User: The target is a Fic/DOC family protein from the Rhizobium/Agrobacterium group.

Target sequence: MEQGLPSEALALKFEGYLSIHRHLFQDLYEWAGSLRPYTTSRNPGAPFAAPENIAPWMQKQFEFLQSQEYLRELGLSDFAAALASVANELNAAHPFIDGNGRVLRLWLQIVSEKAGFDLSLDRRHAGDWNEASRIGFLTGNCAPLSALLLANLTRLRH

Starting minibinder: MYPSWVYFIGNLLIIIQFKISPQFTARWTKINAVGMSDEDLEKAYEIIENELDDKFKDSSIDISEFKKKVLEELKKEIEKRKKR

This is the structural model for those sequences.
């Protein structure tokens, strides 16, 4: 496991999102930190963003996040719902050949910390994560993901 | 290399064939319209409006809600760009 995140990741910009993947996977994949060059699907008939739409869609989500003051100043429940919604849109882009879930979950922890919360997800939540993510991706219903995040968020003191 | 509207149509046919849902199709369209040029976007709309039914004429699939959702999302993006 890598120690410390690249400073770009803490800026909550699209390039920082790519840097998380590079940091985690540079010793495993030559394409670490690179967008996938072909379409992938969650299952037959359910494609993620076409390669040419990944960057524009991701940029749009980061611009939205900035416009919402990075979700700071929200109560716990409102934060969980907003975070789930952003997560769902990043998951629909699915920017990498592999490792998308790990990058997204780490990124969500970074966003949460900067907003004054601790998000505690680990491999014991993988089944619930996969099901909540599936529902959000296929239907737009982020309530299961919001509930999963809410159950695992705590407010940082001060 | 084919224009982006060709790839868009190809993926749309696959989505409809697997009958995931009109709701998913709308979400997919919204995401995959952002990177098309104005020209490709208009072309995709034209092909879907005028030719999609024919592509499914020998199929038992009722594409009416799929077609409606795709056209709605494409139209939203087209109109958004005209205001810029």
């Amino acid at each position: 496991m890598e120690q410390g995140l690249p400073s770009e990741a803490l800026a909550l910009k699209f390039e920082g999102y790519l840097s998380i993947h590079r940091h985690l996977f540079q010793d495993l994949y030559e394409w670490a930190g690179s967008l996938r060059p072909y379409t992938t699907s969650r299952n037959p008939g359910a494609p993620f963003a076409a390669p040419e739409n990944i960057a524009p869609w991701m940029q749009k989500q980061f611009e939205f996040l900035q416009s919402q003051e990075y979700l700071r100043e929200l109560g716990l429940s409102d934060f969980a719902a907003a975070l789930a919604s952003v997560a769902n849109e990043l998951n629909a882009a699915h920017p990498f050949i592999d490792g998308n879930g790990r990058v997204l979950r780490l990124w969500l922890q970074i966003v949460s910390e900067k907003a004054g919360f601790d998000l505690s997800l680990d491999r014991r939540h993988a089944g619930d994560w996969n099901e909540a993510s599936r529902i959000g991706f296929l239907t737009g219903n982020c309530a299961p993901l919001s509930a999963l995040l809410l159950a695992n968020l705590t407010r940082l003191r001060h | 290399m084919y224009p982006s509207w060709v790839y868009f149509i190809g993926n749309l046919l696959i989505i409809i064939q697997f009958k995931i849902s009109p709701q998913f199709t709308a979400r997919w369209t919204k995401i995959n319209a952002v990177g098309m040029s104005d020209e490709d976007l208009e072309k995709a709309y034209e092909i879907i409006e005028n030719e999609l039914d024919d592509k499914f004429k020998d199929s038992s699939i009722d594409i009416s809600e799929f077609k409606k959702k795709v056209l709605e999302e494409l139209k939203k993006e087209i109109e958004k760009r005209k205001k810029r």

All structures and binding effects here are predicted from modelled interfaces, not measured.

The first candidate makes the binder replacements Q17R, K30R and K80E. Q17 has no lasting target contact, K30 rests on target W57, and K80 lies near the like-charged target K60. What is the expected outcome?

Reply: Binding is likely impaired, so the starting design stays. R30 keeps W57 and gains a salt bridge to target E89, while R17 and E80 make no steady contact. Binder R27 loses its packing on target G140. Perhaps R30 competes with R27, which also pairs with E89, but no replacement is isolated.

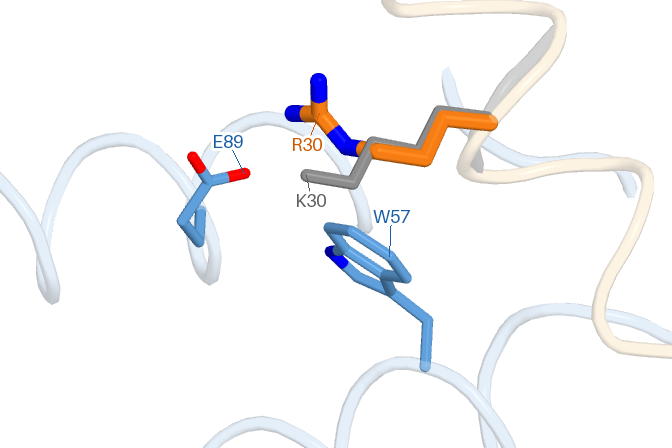
K30R beside target W57 and E89, with the old side chain gray, the new one orange and target residues blue. Here and below, any dashes link polar atoms that lie close in one sampled model; some don't hold up in repeat predictions, and the text doesn't count them.

User: Binder W28, in helix 2, packs against target P47. Does W28F keep, gain or lose binding?

Reply: It is likely to lose a great deal. F28 still meets P47, so the contacts don't explain the drop; the smaller ring may cover the proline less well.

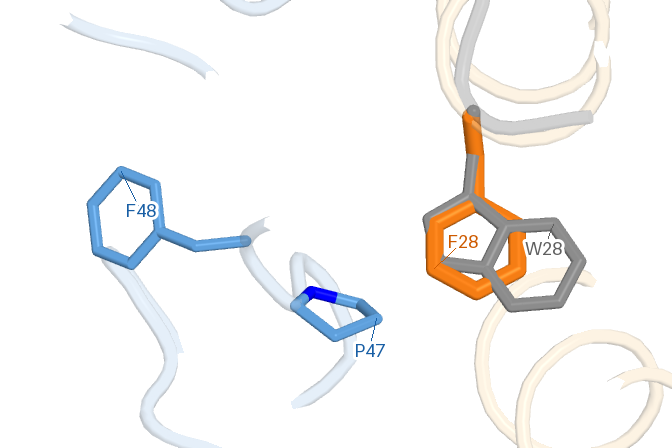
W28F with target P47 and F48.

User: Binder S4 grazes target E52. In the loop after helix 2, G35 hydrogen-bonds through its backbone to target N53, which M36 brushes. What's the verdict on S4H, G35Q and M36Y?

Reply: Unfavorable: predicted binding is far weaker, with no reliable placement on the target. Glycine allows backbone shapes that other residues resist, making G35Q a suspect, though any of the three could contribute.

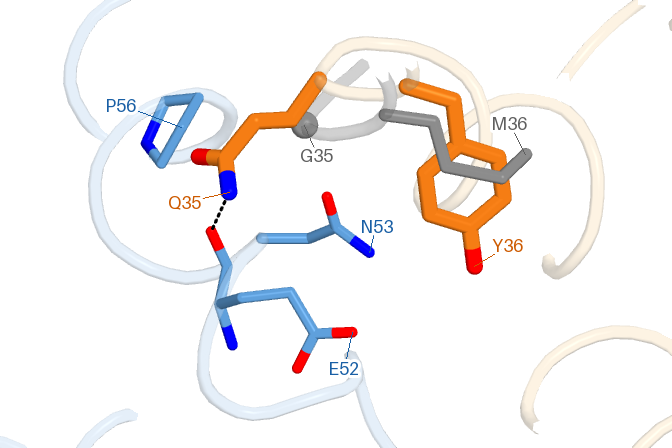
G35Q and M36Y with target E52, N53 and P56.

User: Binder I31, in helix 2, sits against target A49 and W57. Tighter or looser after I31V?

Reply: Tighter, by prediction, and this becomes the best design so far. V31 keeps both contacts. Valine is similarly branched and hydrophobic but one carbon smaller, so it may fit more comfortably there.

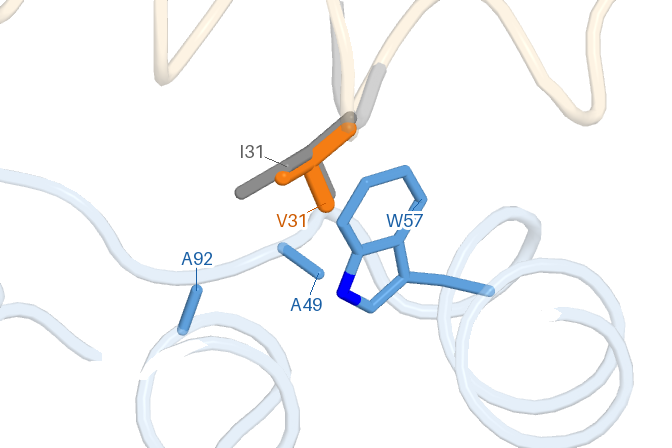
I31V with target A49, W57 and A92.

User: Binder N11 skims target P47, I20 packs on target G45, and N32 hydrogen-bonds to target N53 and the A50 backbone. How do N11Q, I20R and N32D compare with the I31V design?

Reply: Binding is likely much impaired, and the binder's position becomes uncertain. Aspartate lacks asparagine's side-chain hydrogen-bond donor, and arginine puts charge at a nonpolar contact. Either could matter.

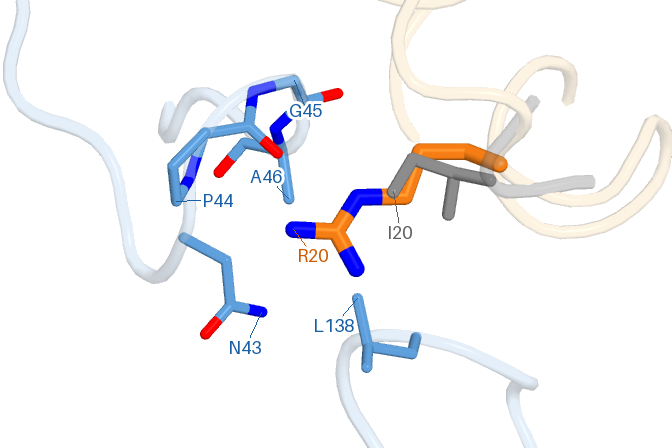
I20R, laid onto the earlier pose, near target P44, G45 and A46.

User: In helix 2, binder R27 hydrogen-bonds to the target F137 backbone and packs on G140. K30 leans on target W57, and A33 just reaches target N53. Should R27T, K30W and A33S keep, gain or lose binding?

Reply: They are likely to lose much of it, leaving no dependable binding mode. Threonine probably cannot span arginine's distance, and tryptophan may crowd W57, but their effects are entangled.

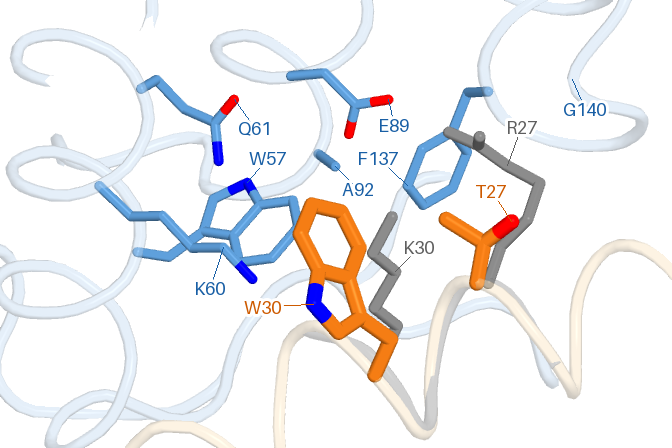
R27T and K30W, overlaid on the earlier pose, with target W57, E89 and F137.

User: What's the verdict on R27Q alone, at that contact with target F137 and G140?

Reply: Unfavorable: far weaker predicted binding, without a trustworthy pose. Glutamine can donate hydrogen bonds but is shorter and neutral, suggesting that arginine's reach or charge matters near the acidic target E89.

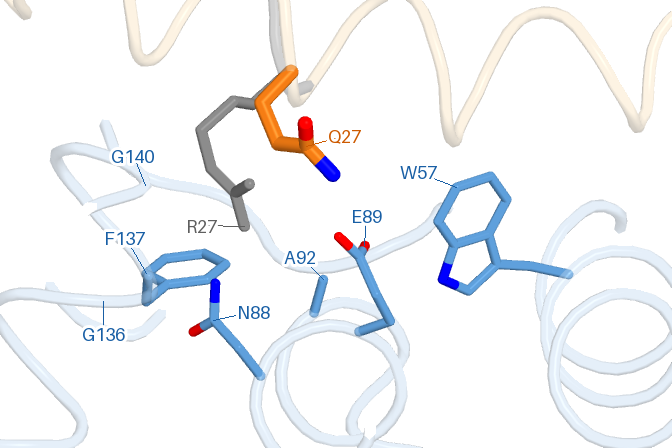
R27Q, set on the earlier pose, with target E89, F137 and G140.

User: Binder N32 bonds to target A50 and N53 and also packs against N53. Tighter or looser with N32F?

Reply: Much looser, by prediction, and the complex no longer settles convincingly. A phenyl ring presumably removes the side-chain hydrogen bonds while adding bulk at a polar site.

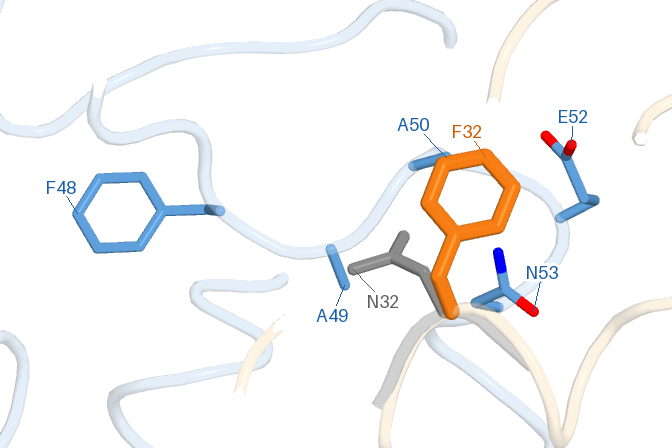
N32F, superimposed on the earlier pose, with target A50 and N53.

User: Binder R27 holds target F137 and G140, W28 covers target P47, and V34 touches target N53, P56 and W57. What is expected from R27F, W28K and V34A?

Reply: Binding is likely severely impaired, with no clear docking arrangement. Positions 27 and 28 have each proved sensitive alone, so losing the arginine and the indole ring could account for it. The share of V34A is unknown.

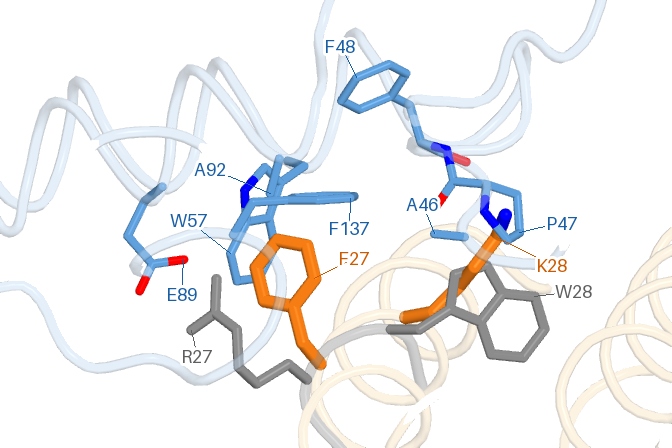
R27F and W28K, laid onto the earlier pose, with target P47, E89 and F137.

User: Binder Y2, in the opening loop, has no stable target contact. Does Y2L keep, gain or lose binding?

Reply: It is likely to keep it. L2 makes no steady contact either, which probably explains the indifference. The I31V design remains the best so far.

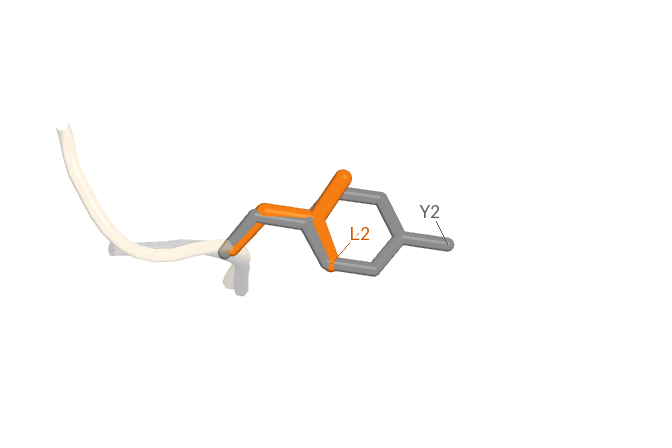
Y2L, with no target residue close enough to draw.

User: Binder F24, in helix 2, nestles against target A46, P47, F137 and L138. A33 grazes target N53, and V34 meets target N53, P56 and W57. What's the verdict on F24Y, A33I and V34A?

Reply: Indifferent: no real change is predicted, and none is carried forward. Y24 trades packing on P47 for a hydrogen bond to its backbone and keeps the other contacts. I33 still only grazes N53, and A34 touches target P56, W57 and K60. Binder E77 gains a salt bridge to K60, while binder I20 and W28 slip off target G45 and P47, respectively. Gains and losses may cancel.

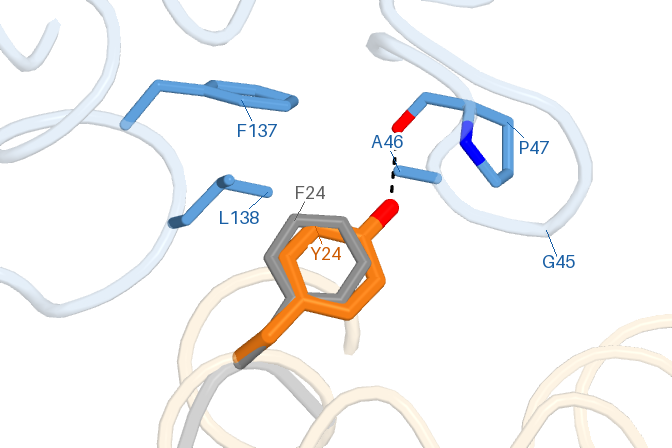
F24Y with target A46, P47, F137 and L138.

User: Binder I15, in helix 1, lies on target P47. Tighter or looser after I15R?

Reply: Far looser in the prediction, with the binder's placement in doubt. A long, charged side chain is probably a poor partner for proline's nonpolar ring.

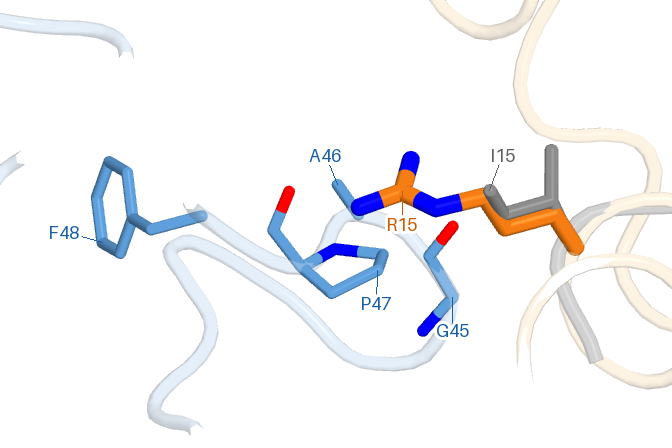
I15R, overlaid on the earlier pose, with target A46, P47 and F48.

User: Binder G35 makes that backbone hydrogen bond to target N53. What is the expected outcome of G35L alone?

Reply: Binding is likely greatly impaired, and no credible pose emerges. Leucine may collide with the target or distort the turn. Either would also fit the earlier candidate containing G35Q.

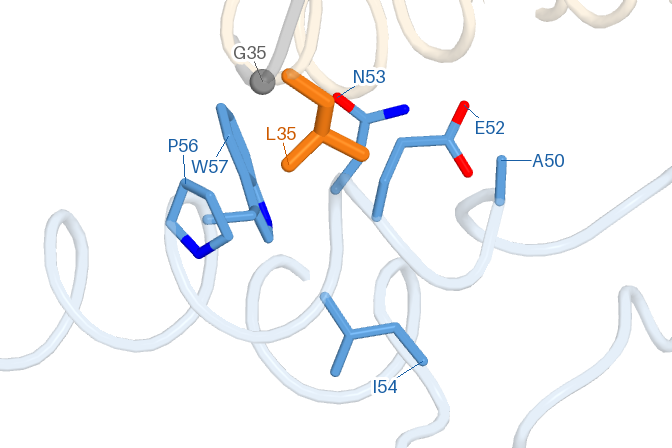
G35L, set on the earlier pose, with target N53, P56 and W57.

User: Binder F24 spans target A46, P47, F137 and L138. Will F24M keep, gain or lose binding?

Reply: It is likely to lose heavily, and the modelled arrangement is unreliable. Methionine is hydrophobic but flexible. Since the tyrosine candidate holds up, this site seems to favor a flat aromatic ring.

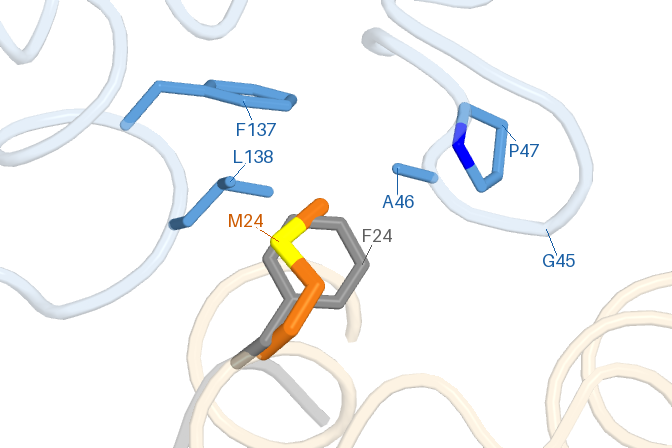
F24M with target A46, P47, F137 and L138.

User: What's the verdict on N32L, where the binder's asparagine bonds to target A50 and N53?

Reply: Unfavorable: much weaker predicted binding and no well-defined complex. Leucine is close to asparagine in size, so bulk alone is an unlikely cause. The missing amide would fit the candidates with leucine, phenylalanine and aspartate alike.

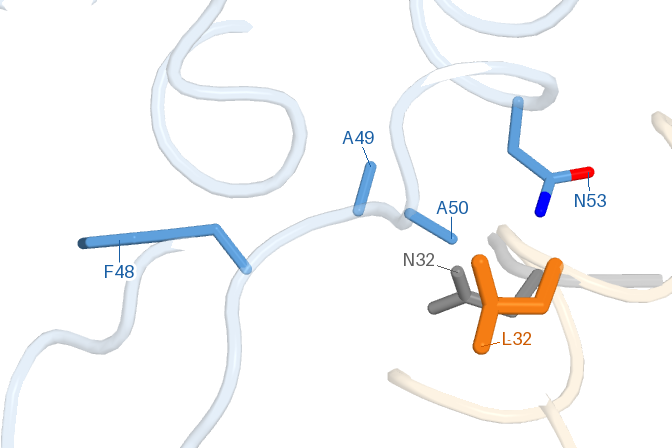
N32L, superimposed on the earlier pose, with target A50 and N53.

User: Binder F18 packs on target P44 and G45, F24 on target A46, P47, F137 and L138, and G35 bonds to target N53. Tighter or looser with F18I, F24N and G35A?

Reply: Much looser, as modelled, with no secure placement. Losing the ring at 24 and the glycine at 35 echoes earlier losses, but this combination cannot show what F18I does or whether alanine alone fits at 35.

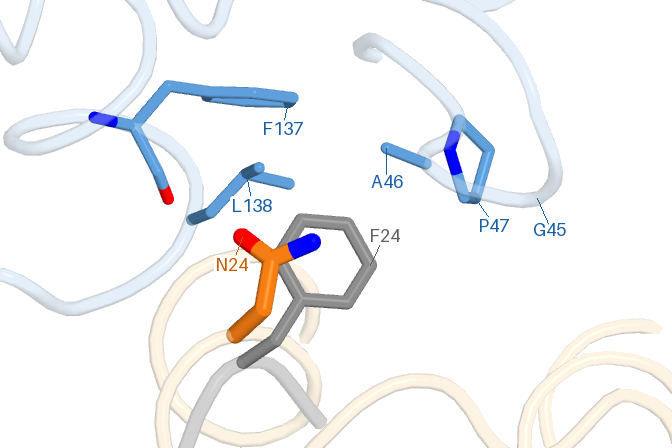
F24N with target A46, P47, F137 and L138.

User: Binder N11 brushes target P47, M36 skims target N53, and K80, in helix 4, sits near the positive target K60. What is expected from N11Q, M36L and K80E?

Reply: Binding is likely improved, making this the best design so far. Q11 still brushes P47, and L36 has no lasting contact. E80 forms a salt bridge with K60, as does binder E77. Turning repulsion into attraction is a plausible reason, but K80E is never tested alone, and in the first candidate it forms no bridge and predicted binding falls.

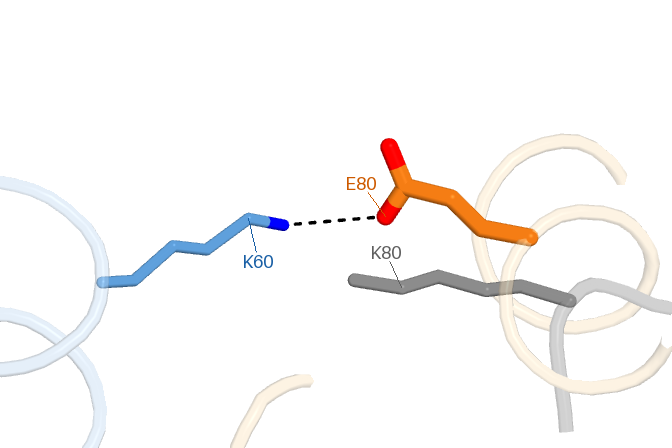
K80E with target K60.

User: Which design is best overall, and what does this target want?

Reply: The best carries N11Q, I31V, M36L and K80E. It has a confidently modelled interface and is predicted to bind far better than the start.

Final sequence: MYPSWVYFIGQLLIIIQFKISPQFTARWTKVNAVGLSDEDLEKAYEIIENELDDKFKDSSIDISEFKKKVLEELKKEIEERKKR

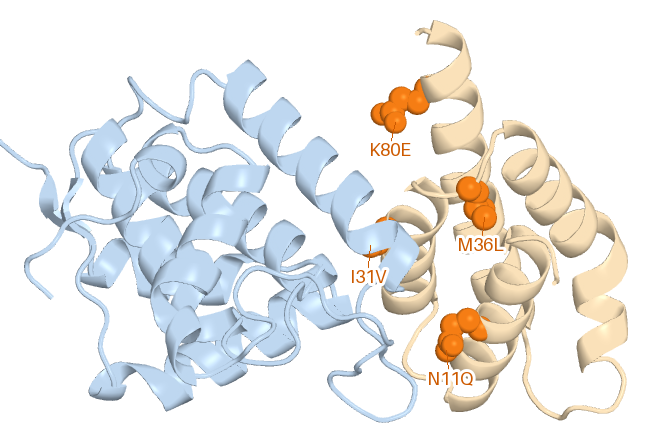
The final complex, with the target pale blue, the binder pale orange and side chains that differ from the start as orange spheres.

The predictions favor nonpolar cover for the target's P44 to P47 loop, supplied by binder I15, F18, W28 and an aromatic ring at 24, which also reaches target F137 and L138. Around target W57, they favor the compact binder V31, flanked by K30 and V34.

The polar contacts appear exacting. Binder R27 reaches target E89 and the F137 backbone, the N32 amide suits target A50 and N53, and G35 brings its backbone to N53. Acidic side chains at binder 77 and 80 complement target K60, though that evidence is less direct.

The predictions argue against arginine at binder position 15, a nonaromatic residue at 24, a smaller ring at 28, a hydrophobe at 32, bulk at 35, or giving up R27.